User: A phenylalanine on one helix of my target lies against both helices of a 71-residue minibinder. The target is regulator of microtubule dynamics protein 1 from Calicophoron daubneyi, possibly just one domain of it.

Target: MEEVIDKFTTLHRAGELEAAYQVISEAILRRNMQDPELYWRYAVCCRDMALTLGRKDKKIYKKFVMEGFKAATEGLQMNPEHPNCNCWYGVFLNYISEMEGIRKRIQSAYQIRDYFQRALLAEPDNFVALHAMGRWCFEVSDVPMYQRLIAKAFFATPPTSSFKEVREFPSKQTTYLENRALNIF

Starting binder: MSLYEKLNEKEKELVILYILAKDQMDRSSRKYFEELKAQGKSSKEVSAEMIKFFQEFADEASKKFEELANQ

Here is the predicted structure of the unmutated complex.
């Protein structure tokens, strides 16, 4: 097992995302290595495949999201206290809620946060969990504003952190971000 | 026609601001985390600083969204 994790780590750090996916998926699916340390890494690979191969193909995106959610679920069931199993389950639960629409996202929001909090309880400086908590705070505070945009009413949002870098949006990025907004829908 | 293209000009500005704010949060948080680790901060110190960073970022973003929305 350590050999598989070492090979995955080397490939993933090198940006060899498809090779890293093959190493982990082979270990779990063909070699029957049933370990939470492999399952959360499998979820990581599925996220990487969804965000690359699935970037402009909803079928491929959904395939890898569902595959990764299954992997994260298996890892969490094997070790409910594991920081990365909790974190990656929360990450995939969020991806699934986004595909189901804004109402489901609101309904799932606190459940998703709870998994990130459980990860941080076990490993306080887990960057993925910290960043996921930051994204959660930012996105939950955005929901009232989104409703205002549609109904022309805005809600107060929770307090935030420093905003200096956001205040300096260059006009060149407007075209890039319009394209990115189109890709979201 | 995308949902974005159906928005009025104020709404389009808010969506762009939101996307740019998310991108800056992602980049700034990673940089800050790496700086804290490089300074030799403990795991508890890193966690506290990062939570504070994200809370402050969300506060600043919310204020800017409200300001633009009320123009």
């Amino acid at each position: 097992m350590e050999e598989v994790i070492d090979k995955f780590t080397t490939l993933h750090r090198a940006g060899e995302l498809e090779a890293a996916y093959q190493v982990i998926s082979e270990a779990i699916l063909r070699r029957n290595m049933q370990d939470p340390e492999l399952y959360w890494r499998y979820a990581v690979c599925c996220r990487d495949m969804a965000l690359t191969l699935g970037r402009k193909d909803k079928k491929i995106y959904k395939k890898f999201v569902m595959e990764g959610f299954k992997a994260a679920t298996e890892g969490l069931q094997m070790n409910p206290e594991h920081p990365n199993c909790n974190c990656w389950y929360g990450v995939f639960l969020n991806y699934i809620s986004e595909m189901e629409g804004i109402r489901k996202r609101i309904q799932s929001a606190y459940q998703i946060r709870d998994y990130f909090q459980r990860a941080l309880l076990a490993e306080p400086d887990n960057f993925v969990a910290l960043h996921a908590m930051g994204r959660w705070c930012f996105e939950v505070s955005d929901v009232p504003m989104y409703q205002r945009l549609i109904a022309k009413a805005f809600f107060a949002t929770p307090p935030t952190s420093s905003f200096k870098e956001v205040r300096e949006f260059p006009s060149k990025q407007t075209t890039y971000l319009e394209n990115r907004a189109l890709n979201i829908f | 026609m995308s949902l974005y293209e159906k928005l009025n000009e104020k709404e389009k500005e808010l969506v762009i601001l939101y996307i740019l704010a998310k991108d800056q949060m992602d980049r700034s948080s990673r940089k800050y985390f790496e700086e804290l680790k490089a300074q030799g901060k403990s795991s508890k110190e890193v966690s506290a600083e990062m939570i504070k960073f994200f809370q402050e970022f969300a506060d600043e973003a919310s204020k800017k969204f409200e300001e633009l929305a009320n123009q």

How does the binder sit?

Reply: All structures and outcomes here are computed estimates of binding, with nothing measured. That phenylalanine is F138; residues numbered above 100 are the target's, and all swaps are in the binder. Y18, A21, K22 and M25 on the binder's first helix surround F138, along with F57, A58, A61 and F65 on its second. Further along, the binder meets L130, F127 and D125. Each trial is compared with the working design, the best so far.

User: The first trial swaps Y to H at position 18 and S to M at position 29, both in the first helix. What happens?

Reply: The pair is predicted to bind more tightly and becomes the working design. H18 keeps the tyrosine's contacts with F138 and D142, reaches M145, and hydrogen bonds to D142 and Y146. S29 only grazed the target, whereas M29 lies against H131 and G134. Added hydrogen bonds and a better-filled gap could both help.

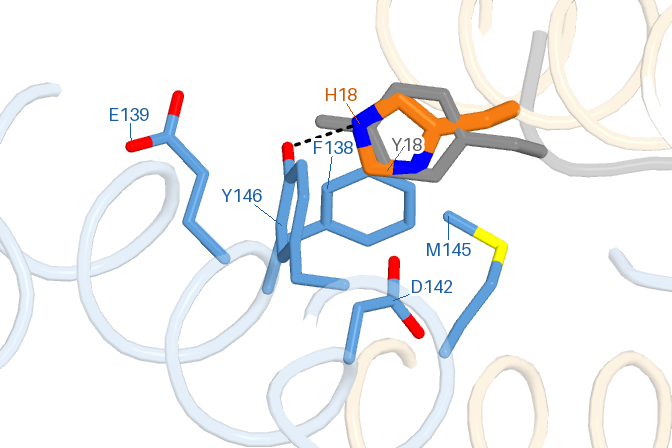
Y to H at position 18 near target F138, D142 and Y146, with the old side chain gray, the new one orange and target residues blue. Dashes in these pictures mark polar contacts in a single prediction; the text goes by what most predictions agree on, which may be fewer bonds.

User: What about L to R at position 17 and F to L at position 65, late in the second helix?

Reply: That scores below the working design and is dropped. Position 17 makes no lasting contact either way. L65 touches D142 instead of F138, and binder E66 loses its salt bridge to R148. A greasy side chain is a poor partner for aspartate, which may contribute.

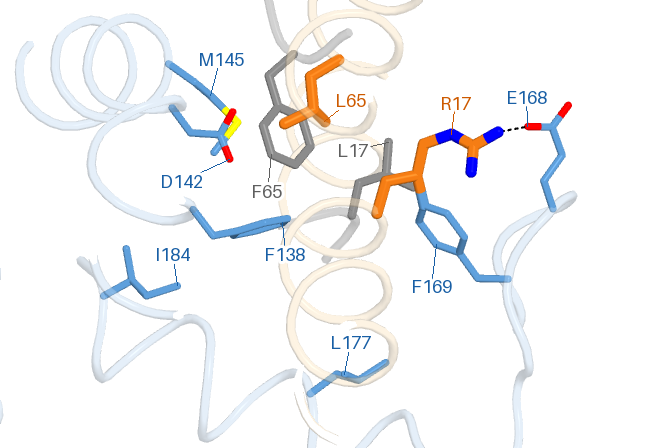
L to R at position 17 and F to L at position 65, with target F138, D142 and F169.

User: And K to R at position 22 with R to Q at position 30, in the first helix?

Reply: This version ranks higher, so both swaps stay. R22 lies against R135 and F138 as the lysine did, still near R135's like charge, but lacks the salt bridge to E139. Q30 retains the contact with F127. The contacts don't explain the gain.

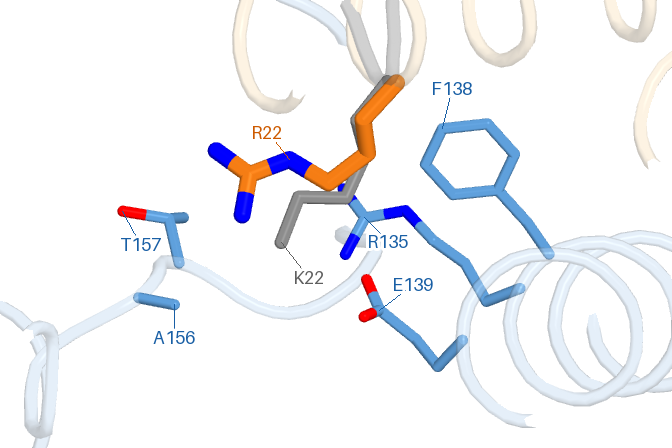
K to R at position 22 by target R135, F138 and E139, with the old binder overlaid on the new pose.

User: Suppose I swap L to Y at position 17 and A to Y at position 21?

Reply: The prediction is about level, and the working design stands. Position 17 trades Q173 for F169, while Y21 adds F169 to the alanine's contact with F138. There seems to be room for rings here, without a net benefit.

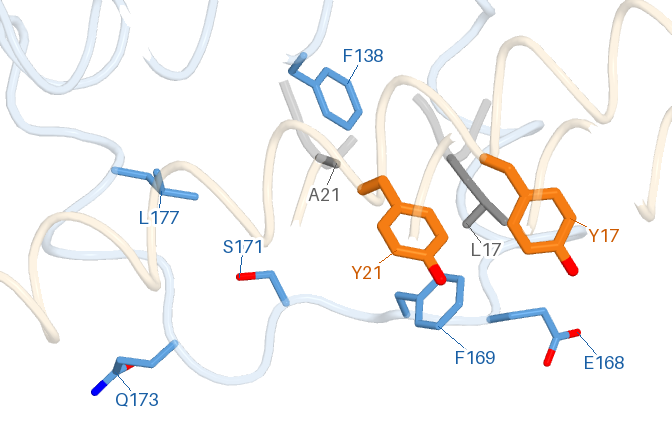
L to Y at position 17 and A to Y at position 21, with target F138, F169 and Q173.

User: How about R to F at position 22 and F to N at position 53, in the second helix?

Reply: By the model, that is far less likely to bind, and it is discarded. No reliable placement emerges, so the new contacts are unknown. R22 lay against R135 and F138, while F53 had no stable target contact. Losing arginine may hurt the interface, or asparagine may weaken the helix.

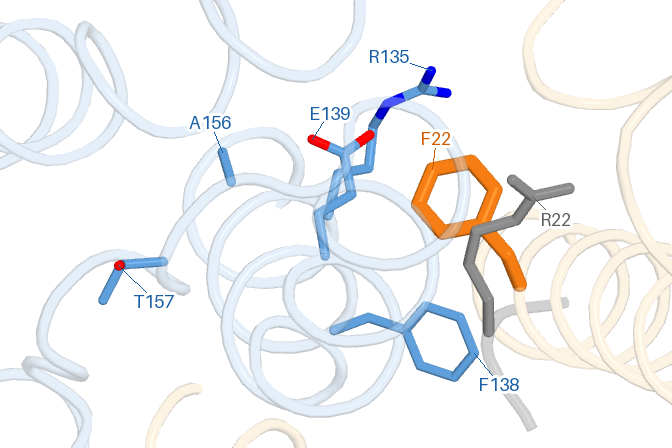
R to F at position 22, with target R135, F138 and E139.

User: What do F to L at position 54 and E to R at position 60 do in the second helix?

Reply: They rank far lower and are not kept. F54 covers M133, G134 and C137, but leucine reaches only G134. Position 60 merely loses a faint touch with Y176. Glycine leaves a hollow on a helix surface, and a broad ring probably fills it better, though the swaps aren't tested separately.

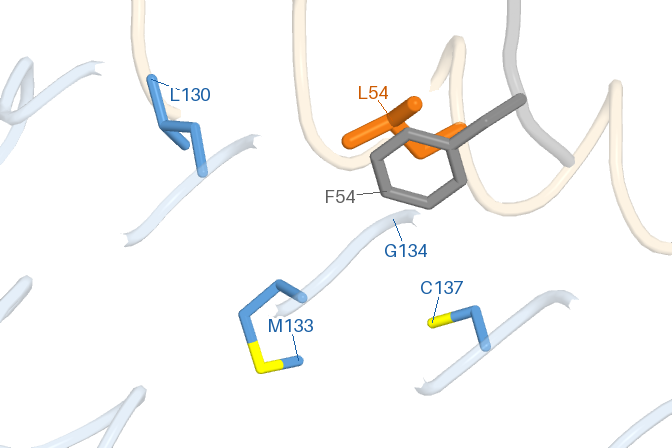
F to L at position 54, with target M133, G134 and C137.

User: Next are L to I at position 20 and E to T at position 35, in the first helix.

Reply: Predicted binding hardly changes, so neither is adopted. I20 holds the leucine's contact with V166 but loses F169, and binder H18 regains a hydrogen bond to Y146. Position 35 stays clear of the target. These small changes may offset each other.

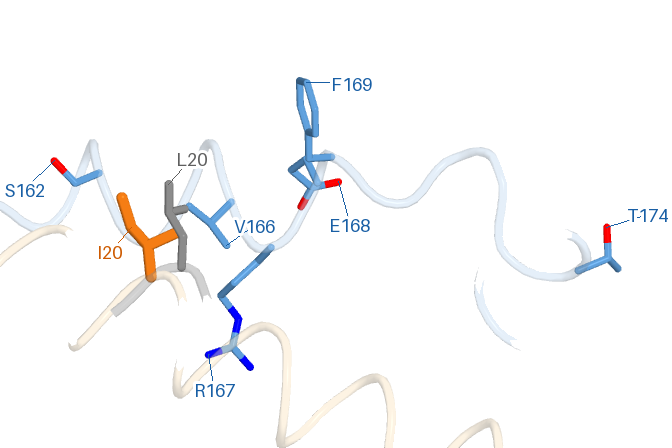
L to I at position 20, with target V166 and F169.

User: What if H goes to Y at position 18 and R to F at position 22?

Reply: The result scores far below the working design and is set aside. H18 touched F138 and I150, and R22 touched R135 and F138; now the model cannot place the binder with confidence. Tyrosine was accommodated in the starting binder, so suspicion falls on F22, shared with the fifth trial.

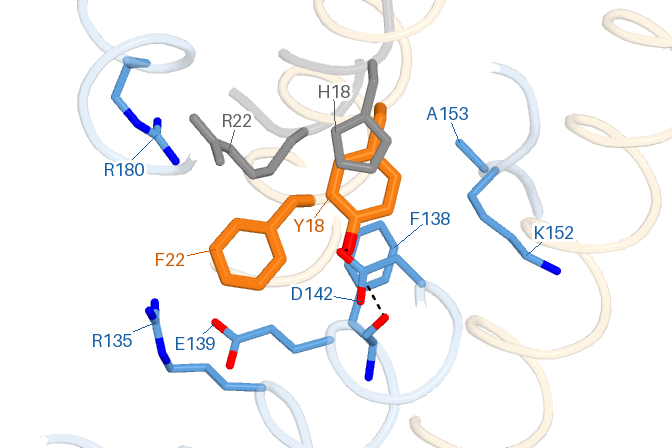
H to Y at position 18 and R to F at position 22, with target R135, F138 and D142.

User: And S to F at position 47 with A to L at position 61, in the second helix?

Reply: Binding is predicted to be much weaker, so both are dropped. S47 hydrogen bonds to the backbone of P124, which phenylalanine's side chain cannot do. F47 rests on L120 and P124, L61 still meets F138, and the binder docks differently. The lost bond or the extra bulk could be responsible.

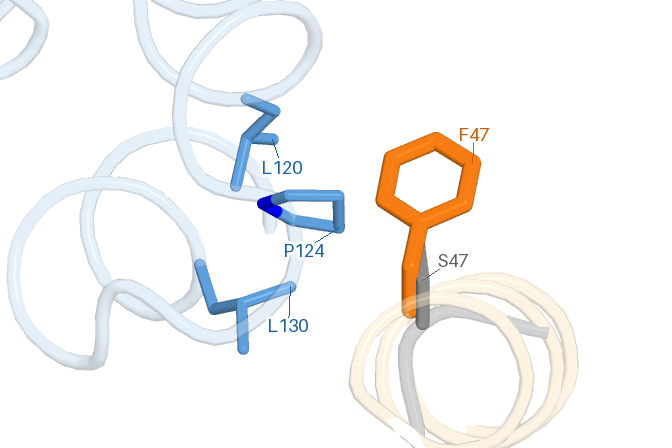
S to F at position 47 by target L120 and P124, with the old binder overlaid on the new pose.

User: How do H to W at position 18 and F to A at position 33, in the first helix, fare?

Reply: They rank much lower and are left behind. No trustworthy arrangement is found. F33 spanned D125, F127 and L130, a patch alanine is probably too short to cover, while tryptophan may crowd the histidine's place beside F138.

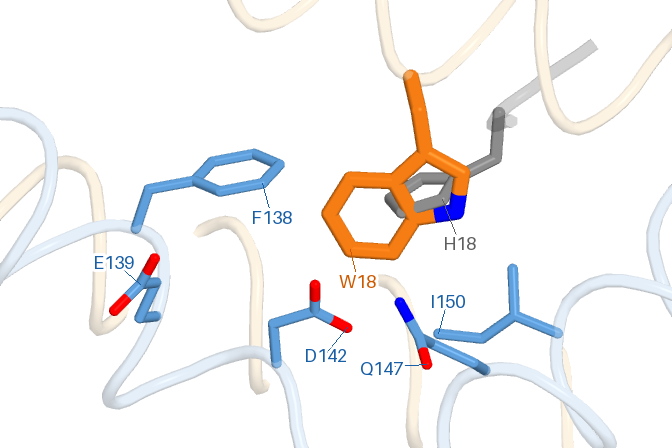
H to W at position 18, with target F138, D142 and I150.

User: What about L to I at position 3, in the opening loop, and A to G at position 61?

Reply: The two designs score about alike, and the working design remains. I3 finds S162 and E165, where leucine had no regular partner. G61 gives up F138, as does binder F65. Either the alanine's contact matters little or the gains compensate.

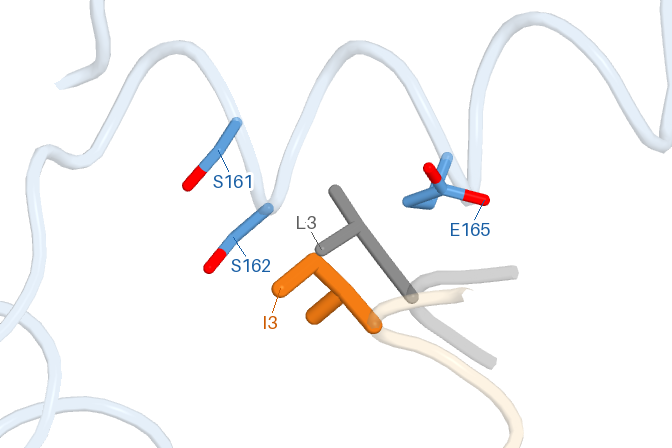
L to I at position 3 by target S162 and E165, with the old binder overlaid on the new pose.

User: Now take E to R at position 56 and A to R at position 58, in the second helix.

Reply: That is about as likely to bind, by the model, and isn't carried forward. R56 just brushes F185, where glutamate had no partner. R58 extends the alanine's contact with C137 to F138 and S141, but forms no salt bridge, so its charge apparently adds little.

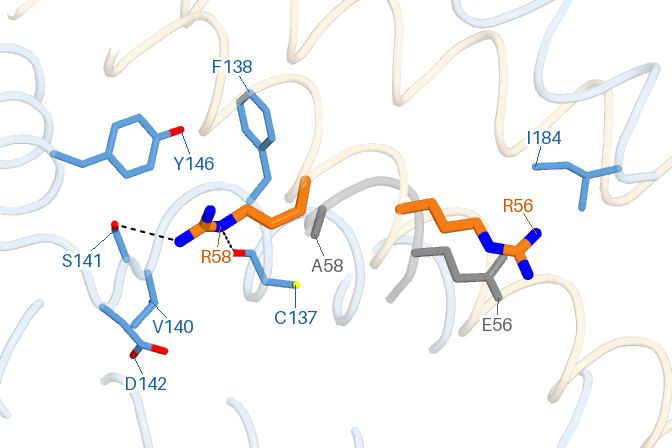
E to R at position 56 and A to R at position 58, with target C137, F138 and S141.

User: And E to R at position 56 with K to I at position 37, late in the first helix?

Reply: This pair scores far below the working design and is rejected. K37's salt bridge to D125 disappears, neither new residue holds on to the target, and the binder takes a different position. R56 was tolerated in the previous trial, which suggests the lost bridge is the cause.

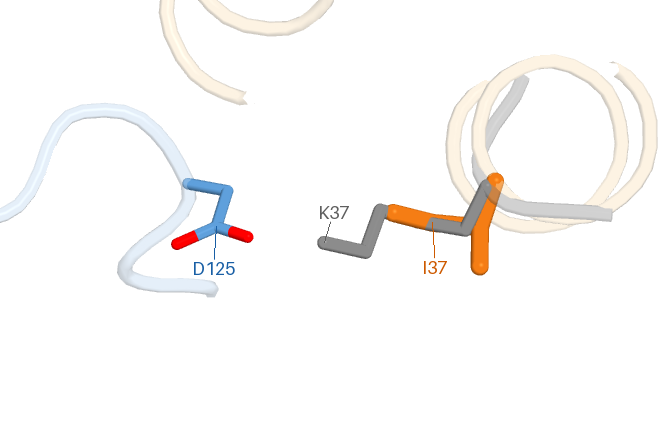
K to I at position 37 by target D125, with the old binder overlaid on the new pose.

User: What comes of M to L at position 25 and F to K at position 65?

Reply: The model expects tighter binding, and this becomes the working design. L25 keeps F138 but releases G134 and R135. K65 leaves F138 for M145 and D142, forming a salt bridge with the aspartate, a pairing neither phenylalanine nor leucine could offer. The binder also shifts, bringing its Y4 and I19 onto P158 and its I16 onto F163, so the credit can't be assigned to one swap.

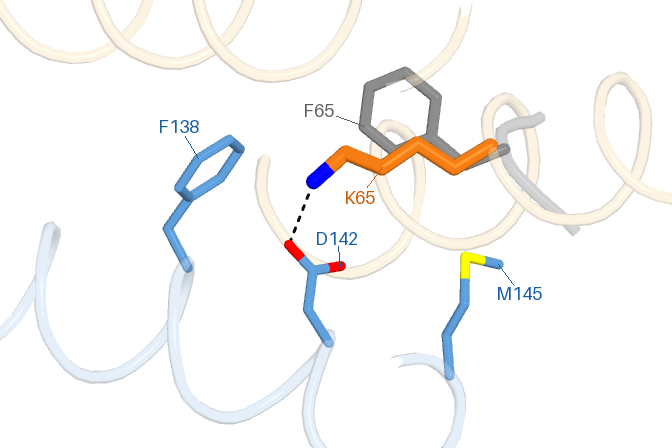
F to K at position 65 by target F138, D142 and M145, with the old binder overlaid on the new pose.

User: How about R to E at position 22 and L to Q at position 25?

Reply: Much weaker binding is predicted, and neither stays. Both original residues lay against F138, and without them the model settles on no dependable complex. Shorter or more polar side chains may cover that ring poorly.

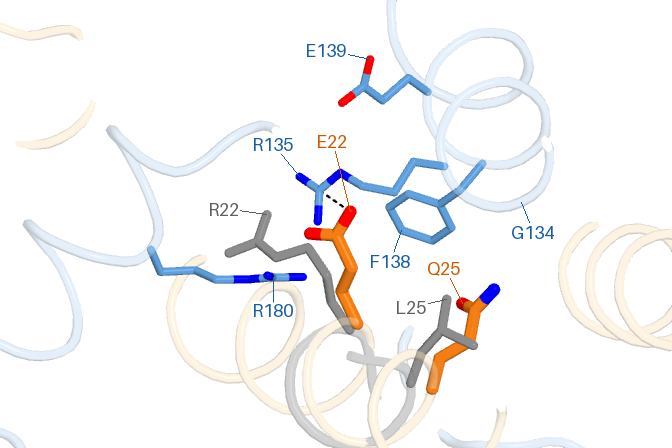
R to E at position 22 and L to Q at position 25, with target R135, F138 and E139.

User: And Q to I at position 30 with F to H at position 53?

Reply: The ranking is essentially unchanged, as is the working design. I30 keeps F127 and adds E178 and A181, while position 53 still sits away from the target. Both positions appear to allow some variety.

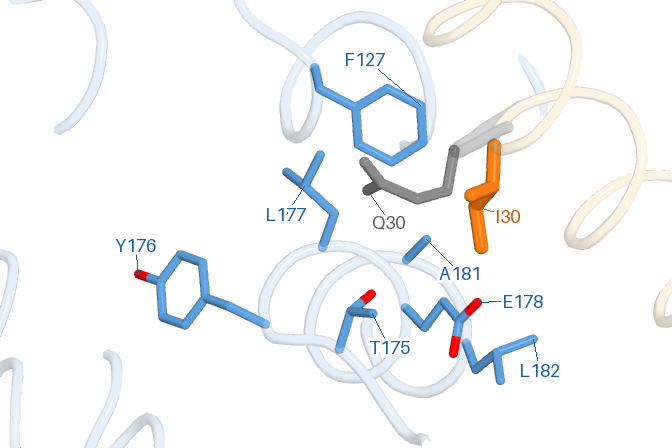
Q to I at position 30, with target F127, E178 and A181.

User: What about E to Q at position 11, early in the first helix, and R to E at position 22?

Reply: It ranks far lower and is dropped. Q11 meets F185 instead of skimming L149 and A153. E22 still touches F138 and forms salt bridges with R135 and R180, but sits near the like-charged E139. Meanwhile binder Y4 loses P158 and P159, and L7 loses A153. The repulsion and lost contacts may outweigh the new bridges.

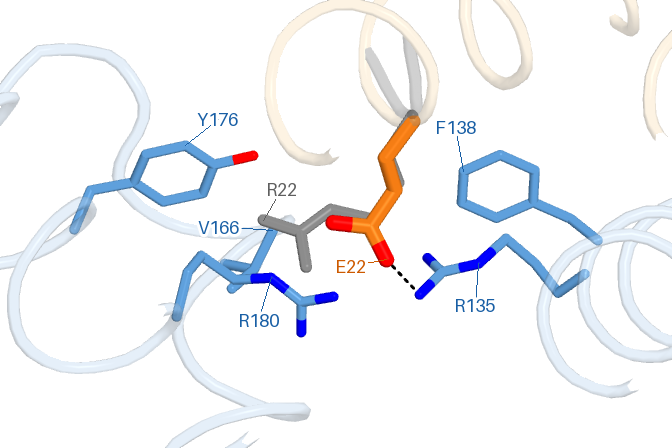
R to E at position 22 by target R135, F138 and R180, with the old binder overlaid on the new pose.

User: Which design comes out best, and what does this target want?

Reply: The design from the fourteenth trial, carrying H18, R22, L25, M29, Q30 and K65. It ranks far above the start, with a confidently predicted interface.

Final binder: MSLYEKLNEKEKELVILHILARDQLDRSMQKYFEELKAQGKSSKEVSAEMIKFFQEFADEASKKKEELANQ

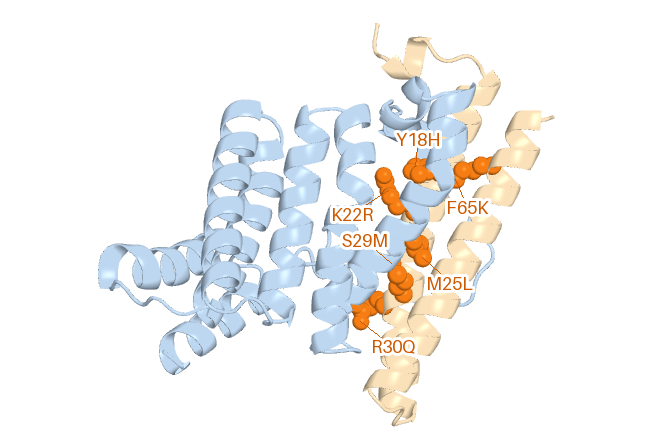
The whole final complex, with the target pale blue, the binder pale orange and side chains that differ from the start as orange spheres.

The predictions favor enclosing target F138 with binder H18, A21, R22, L25, F57 and A61. Beside it, they favor partners for D142: a hydrogen bond from H18 and a positive charge at 65. Position 22 suits a long, positive side chain despite nearby R135; every design with phenylalanine or glutamate there ranks far lower.

They also favor methionine at 29 and a ring at 54 over G134, a ring at 33 against F127 and L130, lysine at 37 for D125, and a small hydrogen-bond donor at 47 for the P124 backbone. Binder Y4, I16 and I19 add nonpolar contact around P158 and F163.

Avoid shrinking the rings at 33 and 54, removing the charge at 37, or adding bulk at 47 and 61 together. Because the swaps come in pairs, each preference remains an inference.